The binder covered a mostly helical surface of the protein component of bacterial ribonuclease P, where a hydrophobic patch lay among arginines and other polar side chains.

Target sequence: MLPAHERLRKTSVFQRAYAARNSVSFGCGTLYVLHRRPPAKPGGKARPEALAKAKVGNQLKLPLVGFSISKKVFKSACKRNRAKRRVREAYRLVKNSFDDNFRQEAAMHRWYALVYVINPTALTLGFTEIASAIRESLVKAGKKFGQKQ

The starting design, an 89-residue minibinder: HHHFAEILRKRYVAEAREKMQAVKEEFNRKEKNAGSEDDEDRLFDEMVDKMLAIIDEAVAEFGIEVGGDSDEANKLRQALVDVAIAIIQ

Predicted starting complex, target first:
């Protein structure tokens, strides 16, 4: 299970991620990336909410992560829960496989929330295939939304 | 230098693989006796927790032996994540 401080729970944040339209397609779904809001202005006071959410001690701040599956596409609650669990646990493992160079080039510190929208293909994949799809999603997002020089 | 680290990394991978295989075998035994979907969920999450603990411990010990070389530690972590995923399959 994801640590509590990484679990996306607020419906409003899911809605913001969808509205931002920063997404990449991958083998078993779509990943939406919601970026952190910038400080108010150079030299100005940062909003208290942004400051509190930008720091976890001196460590790189990890994004909130949420998983969405449509009841219209997945009729069985059992199958939906199983698919969510496998995708979530694959993310838990895969996020540890990136080095500091990748994290910096992808500008992962700017990611406030990740929303995985899981499609029916996830039901037919083995765990290794799901993990490869999750890795693909993060690489694609890093390339699409990463540092621009 | 990196030749030494490569030999050492392979040793750490082999040891961690054995531990991860034991974790998977424990999961398989417990899964056969699971009485509910909630039990299966808990067992699966527990298996991944144990895999991550094995990875963290091995990377920390290896990191000390390679003098805090973060690139070498990251190489080991990446390899162990791949081994864990393959074993969970």
């Amino acid at each position: 299970m994801l640590p509590a401080h990484e679990r996306l729970r607020k419906t409003s944040v899911f809605q913001r991620a969808y509205a931002a339209r920063n997404s990449v397609s991958f083998g078993c779904g779509t990943l939406y990336v919601l970026h952190r809001r910038p400080p108010a202005k150079p030299g100005g006071k940062a909003r208290p909410e942004a400051l509190a959410k930008a720091k976890v001690g001196n460590q790189l701040k990890l994004p909130l992560v949420g998983f969405s599956i449509s009841k219209k596409v997945f009729k069985s609650a059992c199958k939906r829960n199983r698919a969510k669990r496998r995708v979530r646990e694959a993310y838990r493992l895969v996020k540890n496989s990136f080095d500091d160079n990748f994290r910096q080039e992808a500008a992962m510190h700017r990611w406030y929330a990740l929303v995985y929208v899981i499609n029916p293909t996830a039901l037919t994949l083995g765990f290794t295939e799901i993990a490869s799809a999750i890795r693909e999603s993060l690489v694609k997002a890093g390339k699409k939304f990463g540092q621009k020089q | 230098h990196h030749h030494f680290a490569e030999i050492l990394r392979k040793r750490y991978v082999a040891e961690a693989r054995e531990k991860m295989q034991a974790v998977k075998e424990e999961f398989n035994r417990k899964e056969k006796n699971a009485g509910s979907e909630d039990d299966e969920d808990r067992l699966f999450d527990e298996m991944v927790d144990k895999m991550l603990a094995i990875i963290d411990e091995a990377v920390a010990e290896f990191g000390i032996e390679v003098g805090g070389d973060s690139d070498e530690a990251n190489k080991l972590r990446q390899a162990l994540v791949d081994v864990a995923i393959a074993i969970i399959q």

The binder's second helix ran along target R85, R88, E89 and R92. Its third helix stretched from target D99 toward F127 and T128, and both helices touched target L93 and F127. All structures and changes in binding described here were computed, and none was measured. Each design was made from, and compared with, the best one so far, called the parent.

## Design 1: E37Y + V81M

E37Y + V81M was predicted to diminish binding sharply. The tyrosine still lay against target C78, and the methionine touched target L93, N96 and S97, as the valine had. Both side chains had grown, but the unchanged contacts did not explain the loss. The starting design remained the parent.

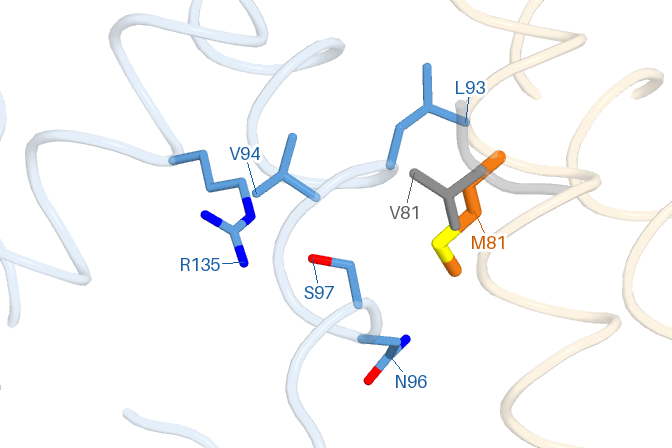
V81M, with the old side chain in gray, the new one in orange, and target residues including L93, N96 and S97 in blue. Each close-up shows one of several predicted models, with close polar atoms joined by dashes; the text follows the consensus of the predictions, so the two can differ.

## Design 2: R77F + I88A

Together, R77F + I88A were predicted to be very harmful. The phenylalanine kept the arginine's contact with target N96 and added S97, while the alanine still reached target F127. Nearby, however, binder I85 lost its packing against target F127, and binder Q89 against target T128. Looser packing there may have contributed, though neither substitution was tested alone.

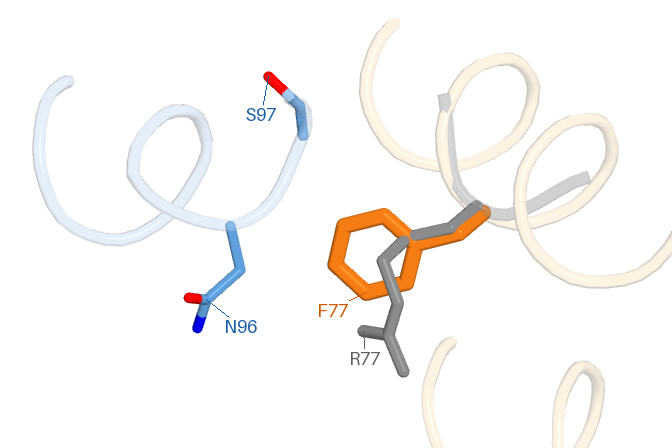
R77F beside target N96 and S97.

## Design 3: E37D

E37D was predicted to be harmless, but brought no gain and was not kept. Aspartate preserved the charge on a shorter side chain that only grazed target C78, where the glutamate had rested. That contact therefore seemed to contribute little.

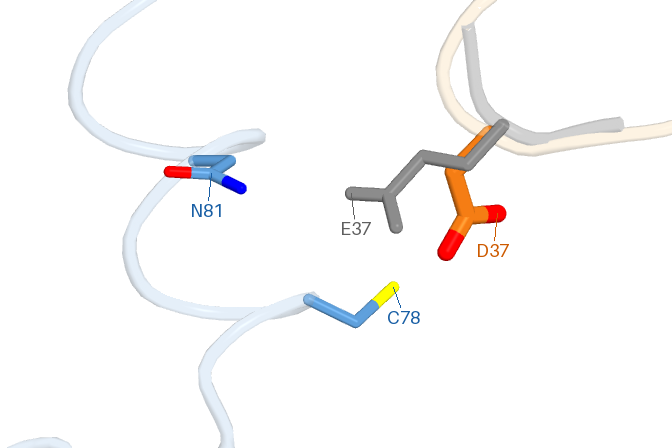
E37D near target C78 and N81.

## Design 4: F44N

Predicted binding diminished with F44N. The phenylalanine had spanned target R85, E89 and F127, whereas asparagine reached only R85. Binder V48 gained contact with target R92, but binder D41 and Q89 lost packing against target R85 and T128, respectively. A small amide probably could not replace a ring that covered both an aromatic neighbor and the carbon stems of charged residues.

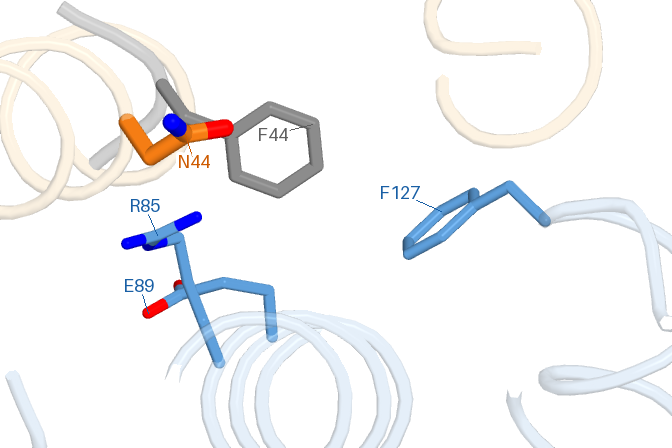
F44N facing target R85, E89 and F127.

## Design 5: D49T + R77N

The pair D49T + R77N was predicted to be harmful. At binder position 49, a salt bridge to target R92 became a hydrogen bond. At 77, packing against target N96 gave way to a hydrogen bond with its backbone. These bonds, and a new contact between binder V48 and target R92, apparently did not repay what was lost.

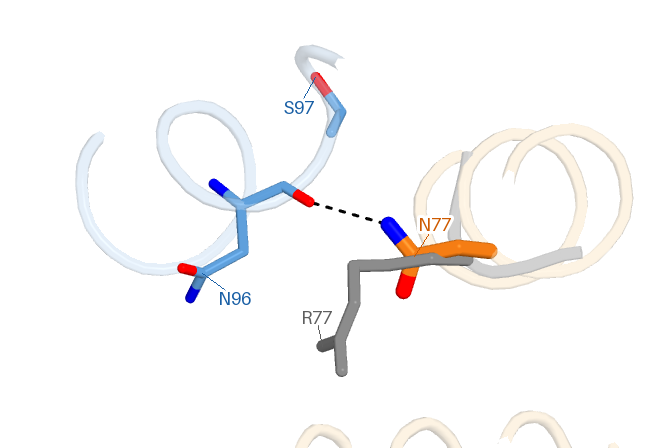
R77N alongside target N96 and S97.

## Design 6: I85F

I85F was predicted to be severely harmful. The isoleucine had nestled among target L93, F127, T128 and A131, but the variant could not be placed reliably, so its contacts were unknown. Since phenylalanine is also hydrophobic, the result suggested that size and shape mattered at this site.

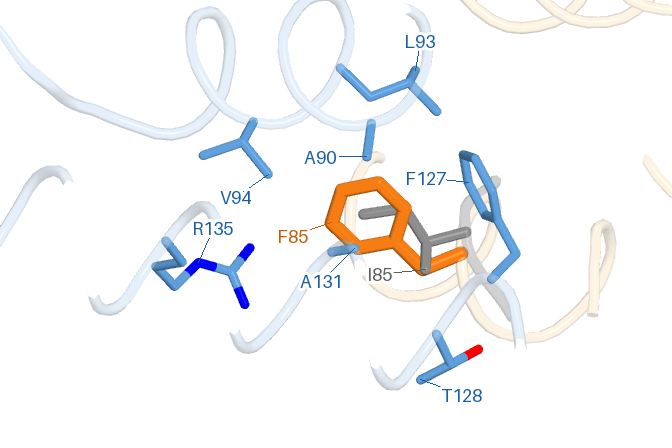
I85F amid target residues including L93, F127, T128 and A131.

## Design 7: D49Q

With D49Q, binding was predicted to diminish greatly. The aspartate had formed a salt bridge with target R92, which the neutral glutamine hardly contacted. Binder Q89 also lost its hydrogen bond to the backbone of target T128. Together with design 5, this pointed to the value of a negative charge opposite that arginine.

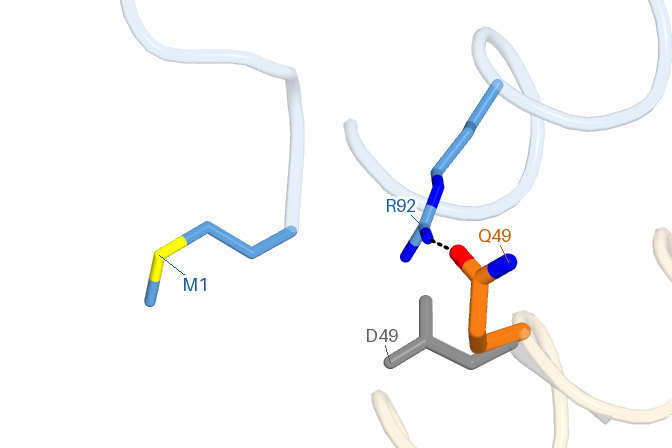
D49Q with target M1 and R92.

## Design 8: D41H

D41H was predicted to do considerable harm. Histidine still lay against target R85, but offered a hydrogen bond where aspartate had made a salt bridge. Either the missing charge or the bulkier ring could have been responsible, and this design alone could not separate them.

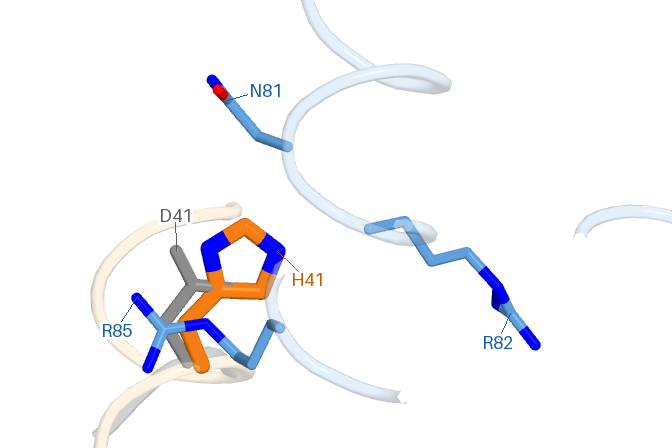
D41H next to target N81, R82 and R85.

## Design 9: I85N

The substitution I85N was predicted to diminish binding steeply. No dependable model of the complex emerged to compare with the isoleucine's packing against target L93, F127, T128 and A131. Asparagine is similar in size, but burying its amide costs hydrogen bonds to water. With I85F, this suggested a need for both hydrophobicity and fit.

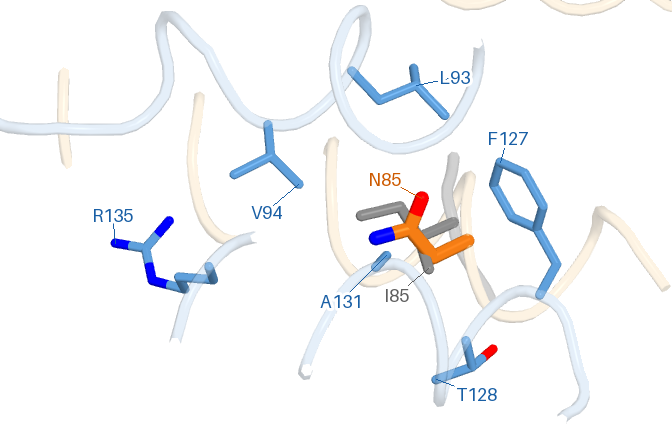
I85N among target residues including L93, F127 and A131.

## Design 10: F44Y + L52D

Combining F44Y + L52D was predicted to be highly harmful. Tyrosine retained the ring's contacts with target R85, E89 and F127. The aspartate traded leucine's packing against target L93 for a salt bridge with R92, and binder Q89 lost its hydrogen bond to the backbone of target F127. The new charge pair may have been poor compensation for hydrophobic cover, although the tyrosine could also have contributed.

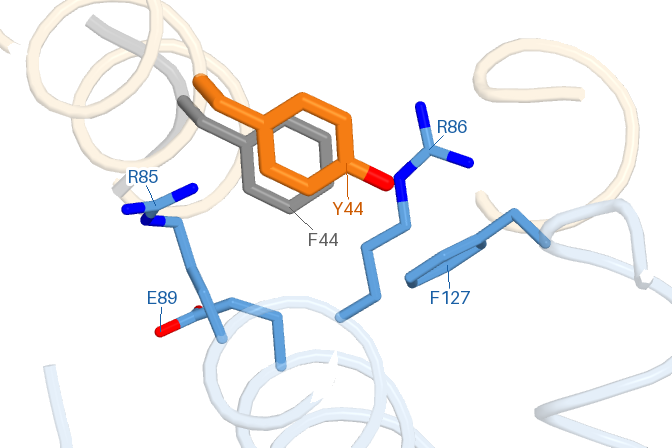
F44Y opposite target R85, R86, E89 and F127.

## Design 11: F44Y + Q89T

F44Y + Q89T was predicted to diminish binding substantially. This time tyrosine touched target R85 and E89 but missed F127. The shorter threonine kept hydrogen bonds to target T128, yet lost glutamine's packing against G126 and T128 and its bond to the F127 backbone. Both positions had thus withdrawn from target F127, a plausible source of the damage.

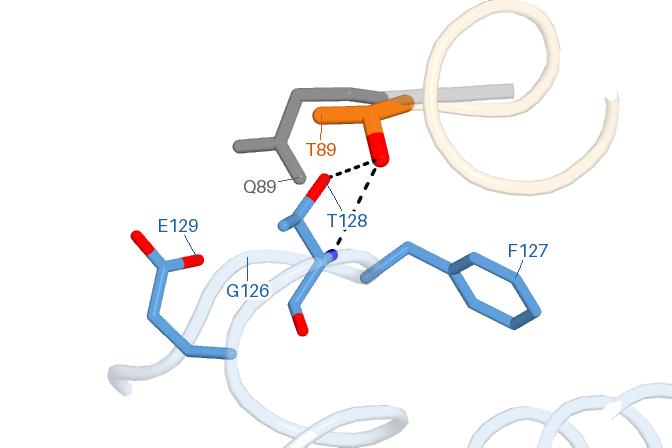
Q89T by target G126, F127, T128 and E129.

## Design 12: F44V + L52Q

For F44V + L52Q, the predicted harm was large. In the parent, binder F44 had covered target R85, E89 and F127, and binder L52 had touched target L93. The variant's placement was too uncertain to read contacts from. Shrinking one hydrophobic side chain and making another polar presumably left the patch less well covered.

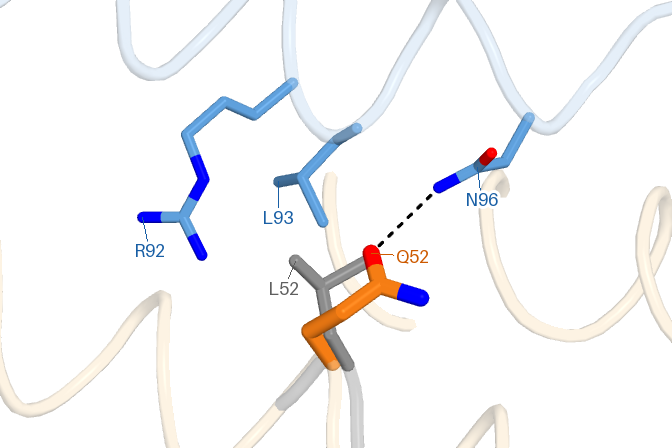
L52Q near target R92, L93 and N96.

## Design 13: F44K + I88A

F44K + I88A was predicted to be strongly harmful. Both original side chains had leaned on target F127, and no trustworthy arrangement was found for the variant. Lysine may have brought unwelcome positive charge near target R85, while alanine offered less surface for packing. The starting design was still the parent.

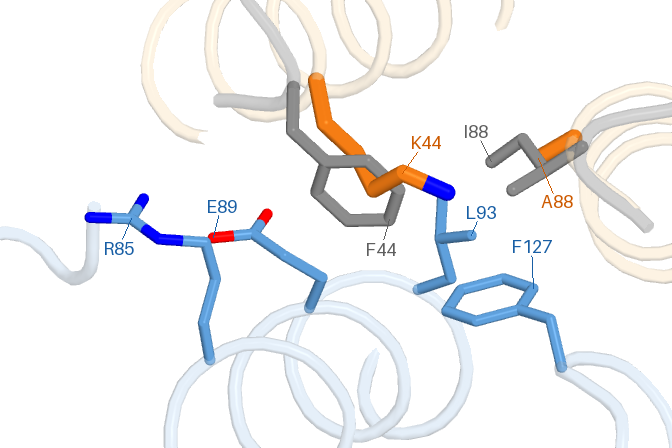
F44K + I88A with target R85, E89, L93 and F127.

## Design 14: N74H + Q89N

N74H + Q89N was predicted to boost binding, and this design became the parent. Histidine kept the contact with target D99 and added F98. Asparagine preserved the hydrogen bonds to the backbone of target F127 and T128 and still lay against T128, but gave up the G126 contact and the other hydrogen bond to T128. Binder Q78 also lost its bond to the backbone of target S97.

The histidine ring may have added useful packing while the shorter amide still anchored the binder's end, but neither substitution could be credited separately.

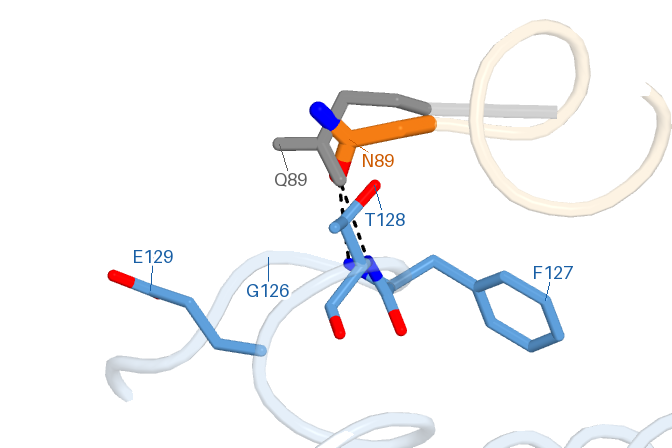
Q89N beside target G126, F127, T128 and E129.

## Design 15: D45S

Added to the new parent, D45S was predicted to be helpful and was carried forward. The aspartate had touched target M1 and formed a salt bridge with R88, but it also sat close to the negatively charged target E89. Serine kept a hydrogen bond to the backbone of target M1 and gained one to R92. Meanwhile, binder D41 took up a salt bridge with target R88, and binder V48 met target R92.

The likely benefit was that a repulsion disappeared while target R88 still had a partner. Even on an arginine-rich surface, an acidic side chain can be poorly placed.

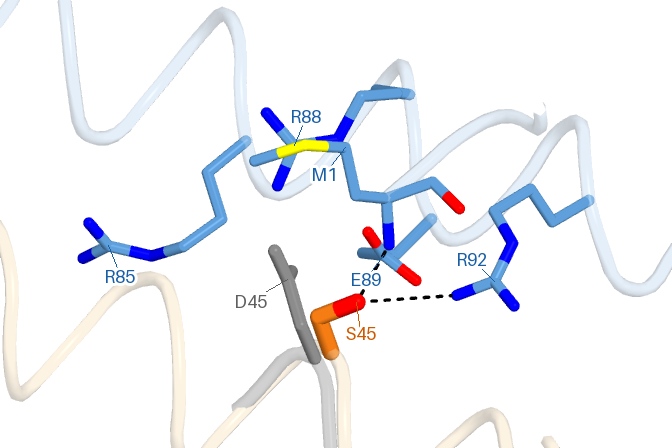
D45S surrounded by target M1, R85, R88, E89 and R92.

## Design 16: A84M + N89T

A84M + N89T was predicted to diminish binding drastically, and the parent was retained. The alanine had only brushed target L93, while the asparagine had lain against target F127 and T128 and bonded to their backbone. The variant could not be positioned with confidence, so crowding by methionine and lost anchoring with threonine remained conjectures.

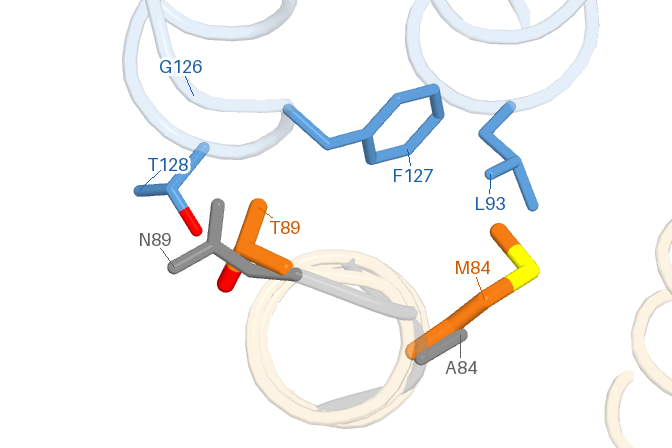
A84M + N89T laid onto the parent's pose, with target L93, G126, F127 and T128.

## Design 17: F44R + N89L

The prediction for F44R + N89L was one of severe harm. The parent's ring had contacted target R85, E89 and F127, and its asparagine had held the backbone of target F127 and T128. With no reliable structure for the variant, only chemistry offered clues: arginine might repel target R85, and a leucine side chain cannot form hydrogen bonds.

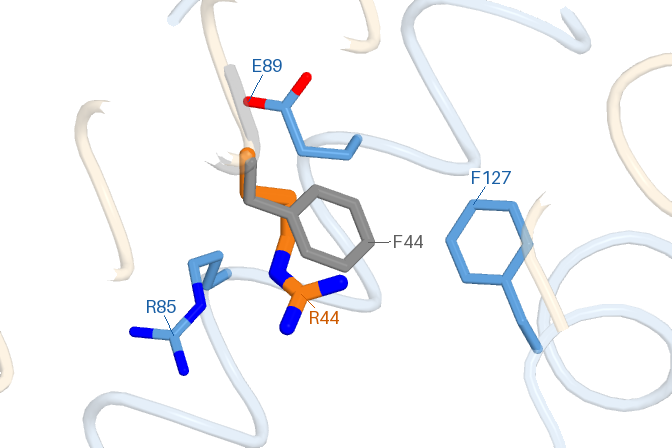
F44R superimposed on the parent's pose, with target R85, E89 and F127.

## Design 18: D41A

D41A was predicted to leave binding essentially unchanged and was not adopted. Alanine still touched target R85 but lost the salt bridge to R88. Binder S45 gained a hydrogen bond to target E89, while binder V48 lost contact with target R92. The charge at binder position 41 thus seemed dispensable here. D41H may have suffered more from its bulk, although it had a different parent.

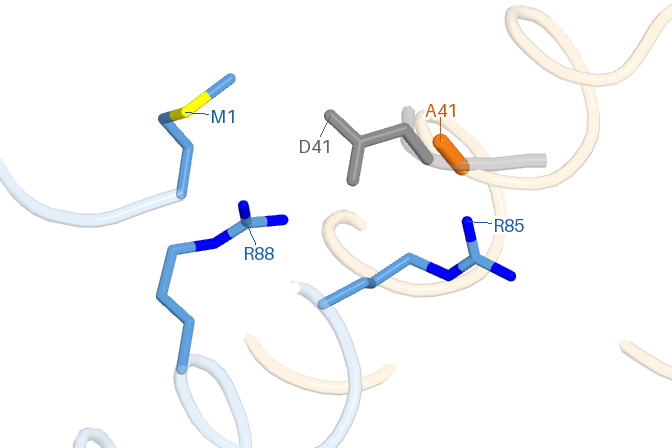
D41A near target M1, R85 and R88.

## The resulting design and its interface

The best design overall carried D45S + N74H + Q89N and was predicted to bind better than the start, with a confidently modelled interface.

Final sequence: HHHFAEILRKRYVAEAREKMQAVKEEFNRKEKNAGSEDDEDRLFSEMVDKMLAIIDEAVAEFGIEVGGDSDEAHKLRQALVDVAIAIIN

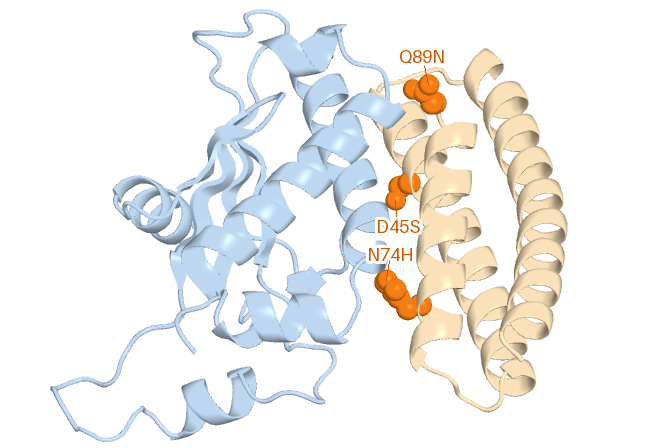
The whole final complex, with the target in pale blue, the binder in pale orange and the side chains that differ from the start as orange spheres.

The predictions favored a well-fitted hydrophobic center over target L93 and F127. The clearest evidence was for isoleucine at binder position 85 and phenylalanine at 44. Binder V48, L52, V81 and I88 completed this surface, though none was tested alone.

Around that center, they favored aspartate at binder position 49, opposite target R92, and a small, neutral serine at 45, near target E89. Histidine at binder position 74 and asparagine at 89 were favored as a pair, with the ring against target F98 and the amide at the backbone of target F127 and T128. Binder D82 paired with target R135, but its contribution went untested. Binder position 37 tolerated a shorter acid, and 41 tolerated alanine in the final design.

The changes to avoid in the binder, by these predictions, were a bulky ring or polar amide at 85, loss of the phenylalanine at 44, loss of the charge at 49, histidine at 41, and an acid at 45 beside the target's own glutamate.